# Editing a helical minibinder against an Rrf2 family regulator

The target, a bacterial Rrf2 family transcriptional regulator: MKISARGRYAVRGMLDVALNSRNFPTPLADISLRQAITISNLEQLFAKLRRAGLVRSVRGPGGGYFLAKAPHEITIADILRAVEEPLAPQAKTTDGEQEVAPGQRIDDLLIDVLWSRLTEQIRLMLESITLQDLVDEWEKSEPPGFIEHRYLFNI

The starting binder, 94 residues long: GIQEEIARLKDLLYAVADRIEAIEGAIRLSYTLERLALQRMAEDGPESPDADQNERIYRGIQDRRRMFQQMLAEQQALWDRLKRRLDAARERAA

Co-folded model of the target and the binder:
């Protein structure tokens, strides 16, 4: 199984918004710079993500995107479906026309059954992984930052 | 009453302080994004088909930083006004 560049960019874009849009929306230009994804690709992907209800846009200077749902409410499967990425590969027997010896028909059937079971397990896994899971993994690898709170000390 | 005013002013000061912190964070991020934008301009070069877009991205980061700097000054002035009101209200209540 292989996730296309479109699927990978969509997941990376959504993760970027989840990490960077806490206080202000994230412009596509910022995602482009951080993730090395072209503006054109991001425009196409985020149009689809917005139509799927996964992000919302804010217009004007300082505009961009927020998540439309909490990260724990968004599965990786939701993201891939929104950008029309296949969640599991389709099994193929051969290129178009096929002539099959009797023993080969049985072997193709077993391969199709195994492929179907593998495909279902991959789909179930993608349905169980949330955007919050990716945020949590990213934050485990991020060192703690220093924050100065000058104004809070004077209330 | 005076105690309700004190509580309201404290809530407002906490909200303004949170907003100042967020704006300061956005300004810091703009310097990081500016460095990335300059790196992309250098890597692509002036004859790239993306050169005009890269320039617009760079200028957009600078424009947004100026906007945030203006917002910061406004919020800092608001914080100072609210703090003076809180201090005066606390004196009246003493």
């Amino acid at each position: 199984m292989k996730i296309s560049a479109r699927g990978r960019y969509a997941v990376r874009g959504m993760l970027d918004v989840a990490l960077n849009s806490r206080n202000f929306p994230t412009p596509l230009a910022d995602i482009s710079l951080r993730q090395a994804i072209t503006i054109s690709n991001l425009e196409q992907l985020f149009a689809k993500l917005r139509r799927a209800g996964l992000v919302r846009s804010v217009r004007g200077p300082g505009g961009g995107y927020f998540l439309a749902k909490a990260p724990h409410e968004i599965t990786i499967a939701d993201i891939l479906r929104a950008v029309e990425e296949p969640l599991a590969p389709q099994a193929k027997t051969t290129d178009g026309e096929q002539e099959v010896a009797p023993g080969q028909r049985i072997d193709d059937l077993l391969i199709d059954v195994l492929w179907s079971r593998l495909t279902e397990q991959i789909r179930l896994m993608l349905e169980s992984i949330t955007l919050q899971d990716l945020v949590d993994e990213w934050e485990k690898s991020e060192p703690p930052g220093f924050i100065e709170h000058r104004y809070l000390f004077n209330i | 009453g005076i105690q309700e005013e004190i509580a309201r002013l404290k809530d407002l000061l906490y909200a303004v302080a949170d907003r100042i912190e967020a704006i300061e964070g956005a300004i810091r991020l703009s310097y990081t994004l500016e460095r990335l934008a300059l790196q992309r301009m250098a890597e692509d070069g002036p004859e790239s088909p993306d050169a005009d877009q890269n320039e617009r991205i760079y200028r957009g980061i600078q424009d947004r930083r100026r906007m945030f700097q203006q917002m910061l000054a406004e919020q800092q002035a608001l914080w100072d006004r609210l703090k003076r009101r809180l201090d005066a209200a606390r004196e009246r209540a003493a």

The binder's two helices lie across a site formed by the target's Asn23 to Ile39, the loop at Gly62, and the C-terminal stretch from Glu148 to Ile155. All structures and outcomes here are model predictions, untested by experiment. Each trial edits the incumbent, the best design so far, and is compared with it.

## Asp30 and the target's C-terminal stretch

Trial 1 makes R64G and M67G in the second helix. Our model suggests that they severely hinder recognition of the target. The binder's Arg64 forms a salt bridge with the target's Asp30, while Met67 only grazes the target's Gly62. Glycine removes both side chains and tends to destabilize helices, and either effect could explain why the variant has no reliable bound pose.

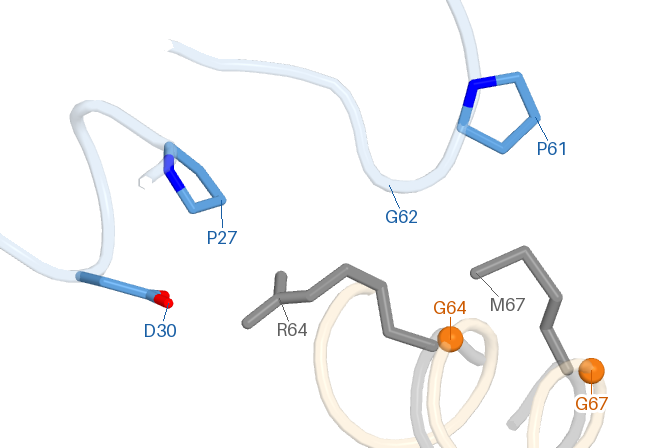
R64G and M67G, overlaid on the incumbent's pose near the target's Asp30 and Gly62, with old side chains gray, new ones orange and target residues blue. Only one of the repeated predictions is pictured each time, with dashes for its possible hydrogen bonds; a bond that most other predictions lack is treated as absent in the text.

Trial 2 pairs Y14L with I57M. It seems that these edits are inconsequential for predicted binding, so the incumbent stays. In the first helix, Tyr14 rests against the target's Leu152 and Ile155, and the smaller leucine keeps only Ile155. In the second, methionine meets the target's Ala29, Leu33 and Ile39 just as isoleucine does.

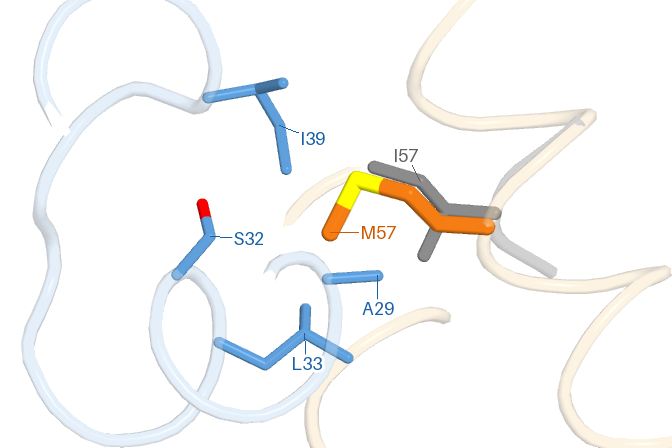
I57M beside the target's Ala29, Leu33 and Ile39.

In trial 3, the E21L and A22S variant is set against the incumbent, and its computed binding is far inferior. In the first helix, Glu21 hydrogen-bonds to the target's His149, and Ala22 sits against the target's Asn23. Leucine cannot make that bond, and serine is more polar and less suited to a helix than alanine. No convincing complex emerges, and either edit could be responsible.

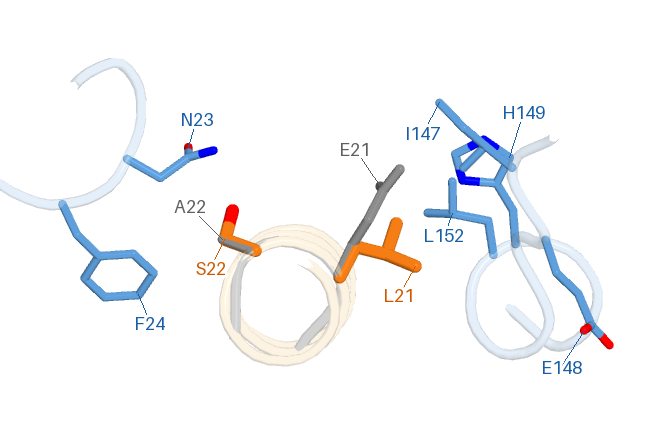
E21L and A22S, overlaid on the incumbent's pose near the target's Asn23, Phe24 and His149.

## Around the target's Ser32

Trial 4 changes the first helix with L36I and R40E. Predicted binding worsens sharply. The binder's Leu36 and Arg40 both lean on the target's Leu33, and Arg40 also hydrogen-bonds to the side chain and backbone of the target's Ser32. Glutamate is shorter, oppositely charged and unable to donate those bonds, which may be why the model cannot place the variant with confidence.

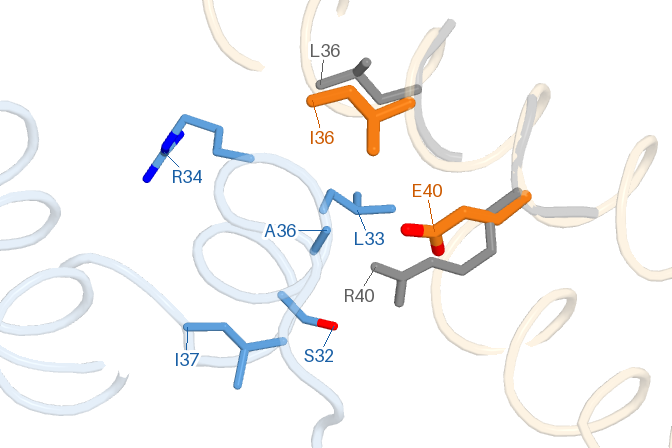
L36I and R40E, overlaid on the incumbent's pose near the target's Ser32 and Leu33.

With R40S and Q76I, the trial 5 variant is expected to be a much worse binder than the incumbent. Serine probably falls short of the target's Ser32, and isoleucine cannot replace the hydrogen bond from Gln76, in the second helix, to the target's Tyr151. Again there is no dependable pose.

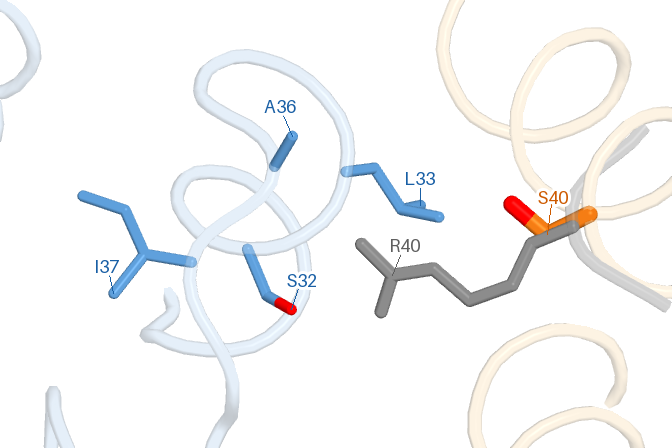
R40S, overlaid on the incumbent's pose near the target's Ser32 and Leu33.

## From the target's Leu152 to its Ile39 and Asp30

Trial 6 combines D18Y and Q53I. Our model suggests that the pair enhances recognition, and the variant becomes the incumbent. In the first helix, Asp18 hardly reaches the target's Leu152, whereas tyrosine packs against it. In the second, Gln53 lies against the target's Ile39, which isoleucine only brushes. An aromatic ring suits a leucine neighbor better than a carboxylate does, so Tyr18 is the likelier contributor, though it is not tested alone.

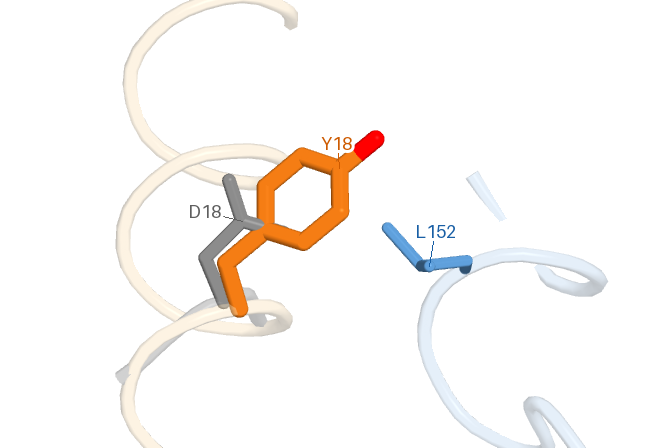
D18Y beside the target's Leu152.

Trial 7 introduces R40I and R90F, which seem strongly unfavorable to modelled binding and leave the pose uncertain. Arg90, late in the second helix, makes only glancing contact with the target's Ile155. Isoleucine at position 40 offers the target's Ser32 no hydrogen bonds. Acidic, small polar and hydrophobic replacements for Arg40 have now all fared badly, which points to the arginine, although each comes with another edit.

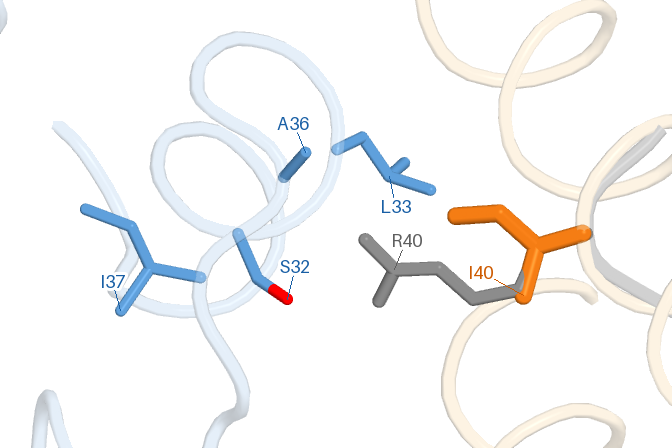
R40I, overlaid on the incumbent's pose near the target's Ser32 and Leu33.

Trial 8 sets the I53Q and I57V variant against the incumbent, and its predicted binding is superior, so both edits carry forward. The restored Gln53 packs against the target's Ile39 again. The shorter Val57 gives up Ile39 but keeps the target's Ala29 and Leu33. The two side chains may share this nonpolar patch more comfortably than a pair of isoleucines.

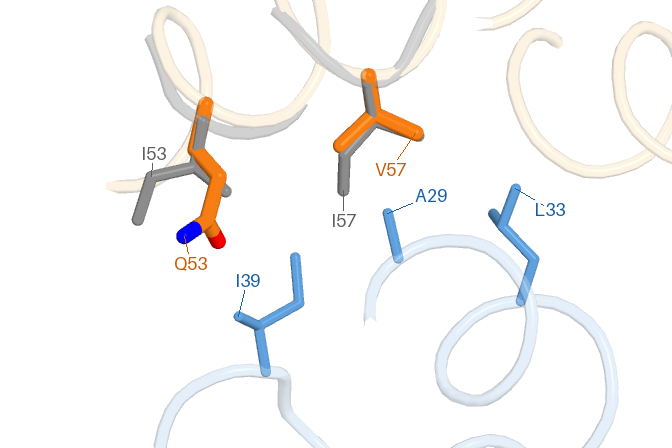
I53Q and I57V beside the target's Ala29, Leu33 and Ile39.

With I20M and R64N in trial 9, computed binding worsens greatly and no trustworthy pose is found. Ile20, in the first helix, packs against the target's Tyr151. The incumbent's Arg64 lies along the target's Pro27 and Gly62 while pairing with Asp30. Asparagine, like glycine earlier, lacks arginine's reach and charge, so losing the salt bridge could explain both results, though methionine may also contribute.

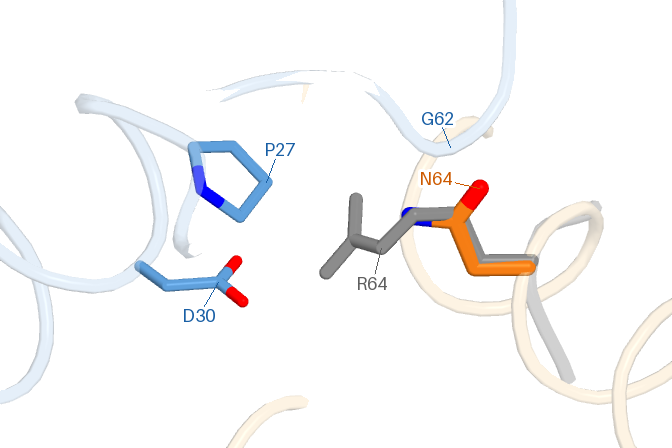
R64N, overlaid on the incumbent's pose near the target's Pro27, Asp30 and Gly62.

## Facing the target's Arg34

The trial 10 variant, with R28I and L29E in the first helix, is predicted to be a better binder and becomes the incumbent. Position 28 has no lasting target contact with either side chain. Leu29 only skims the target's Asn20 and Arg34, whereas Glu29 forms a salt bridge with Arg34. A polar residue plausibly suits these neighbors better than leucine.

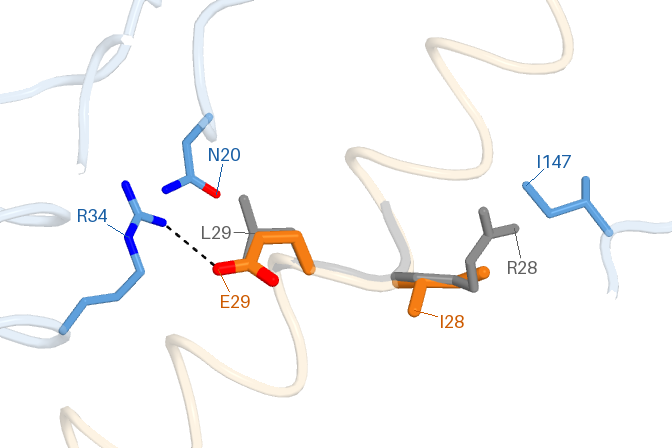
R28I and L29E with the target's Asn20, Arg34 and Ile147.

Trial 11 makes E29D and E55R. Our model suggests that they do not appreciably affect recognition, and neither is kept. The shorter aspartate loses the bridge to the target's Arg34, while position 55, in the second helix, stays clear of the target throughout. The salt bridge therefore looks dispensable.

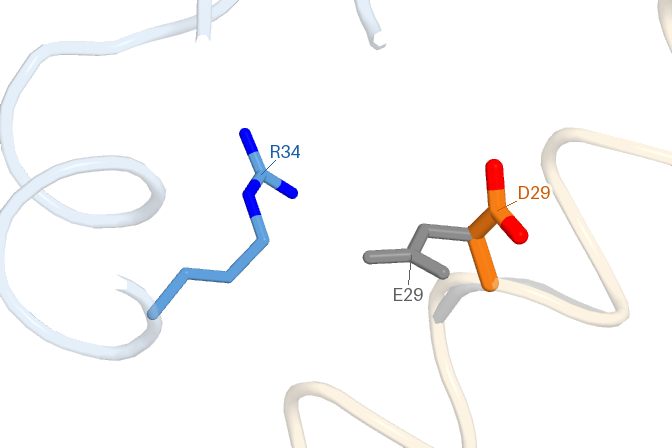
E29D near the target's Arg34.

Trial 12 tries I28R with E55R. They seem inconsequential for predicted binding, and the incumbent stands. Neither position engages the target before or after. Since restoring Arg28 has no apparent cost here, the gain in trial 10 more likely comes from position 29.

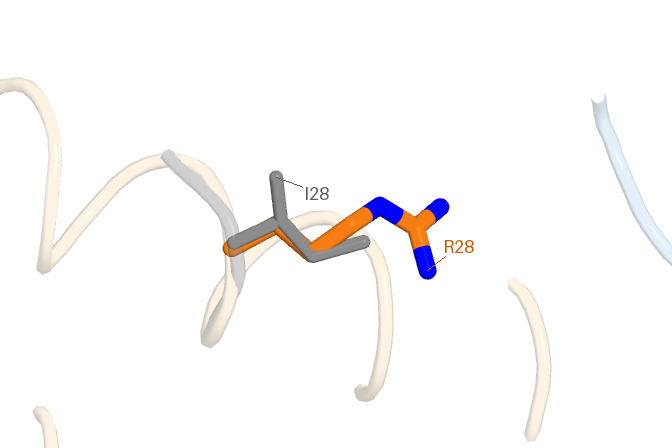
I28R, with no target residue close enough to be drawn.

## The target's Ile155 and the helix bearing its Leu33

In trial 13, the Y14R and I28K variant is indistinguishable from the incumbent in modelled binding, and is set aside. Arg14 keeps tyrosine's contacts with the target's Leu152 and Ile155, presumably through the hydrocarbon part of its side chain. Lys28 makes no steady contact, and the binder's Trp79 picks up Ile155.

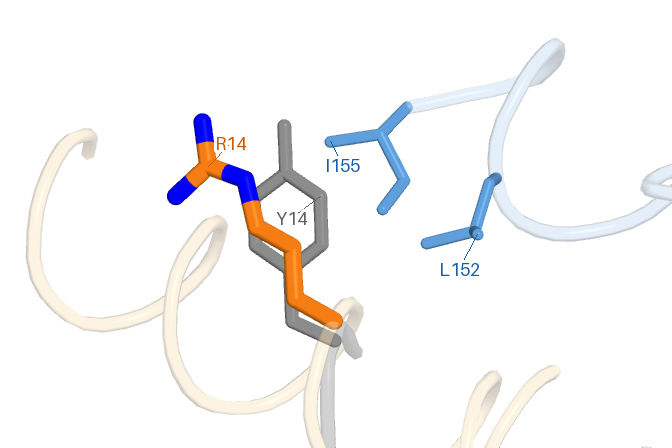
Y14R beside the target's Leu152 and Ile155.

Trial 14 places K10T and L33I in the first helix. Predicted binding holds, and the incumbent remains. Threonine largely loses Lys10's contact with the target's Ile155, which the binder's Lys83 now reaches. The binder's new Ile33 keeps the target's Asp30 but trades the target's Leu33 for Arg34, and the binder's Val57 also loses that leucine. These shifts may offset one another.

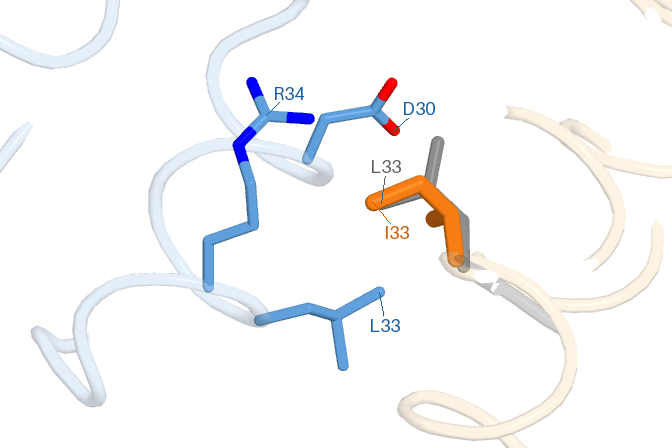
The binder's L33I beside the target's Asp30, Leu33 and Arg34.

With E29Q and A37G, the trial 15 variant is computed to be about as good a binder as the incumbent, which is retained. Neutral Gln29 only grazes the target's Asn20 and Arg34, and glycine loosens the contact that Ala37, in the first helix, makes with the target's Leu33. With both aspartate and glutamine tolerated, removing Leu29 may matter more than gaining a salt bridge, though the contacts do not settle this.

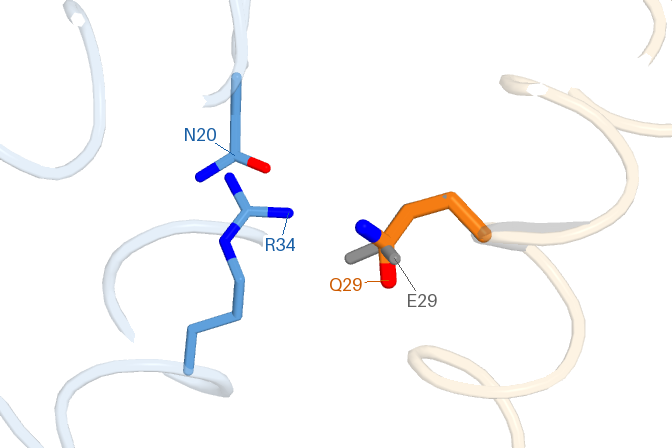
E29Q near the target's Asn20 and Arg34.

## The whole interface

The best design comes from trial 10 and carries D18Y, R28I, L29E and I57V. It is predicted to bind far better than the start, with a confidently modelled interface.

Its sequence: GIQEEIARLKDLLYAVAYRIEAIEGAIIESYTLERLALQRMAEDGPESPDADQNERVYRGIQDRRRMFQQMLAEQQALWDRLKRRLDAARERAA

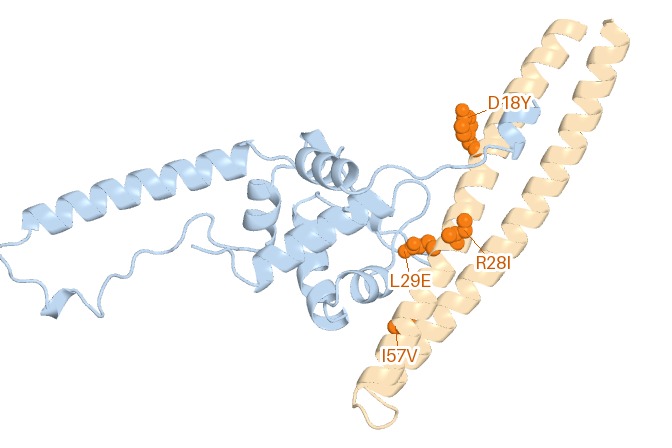
The final complex, with the target pale blue, the binder pale orange and side chains that differ from the start as orange spheres.

The predictions favor keeping the binder's Arg40 for hydrogen bonds to the target's Ser32, and Arg64 for a salt bridge to Asp30. With less evidence, they favor Glu21 and Gln76 as hydrogen-bond partners for the target's His149 and Tyr151, along with the packing of the binder's Ile20, Ala22, Leu36 and Met67. All are tested only in paired edits.

The favored design also has an aromatic Tyr18 against the target's Leu152, Gln53 and a compact Val57 over the target's Ile39 and Leu33 patch, and a polar residue at position 29, which need not be charged. Binder positions 14, 28 and 55 appear tolerant. What the predictions most consistently disfavor is replacing either anchoring arginine with a side chain that lacks its reach and positive charge.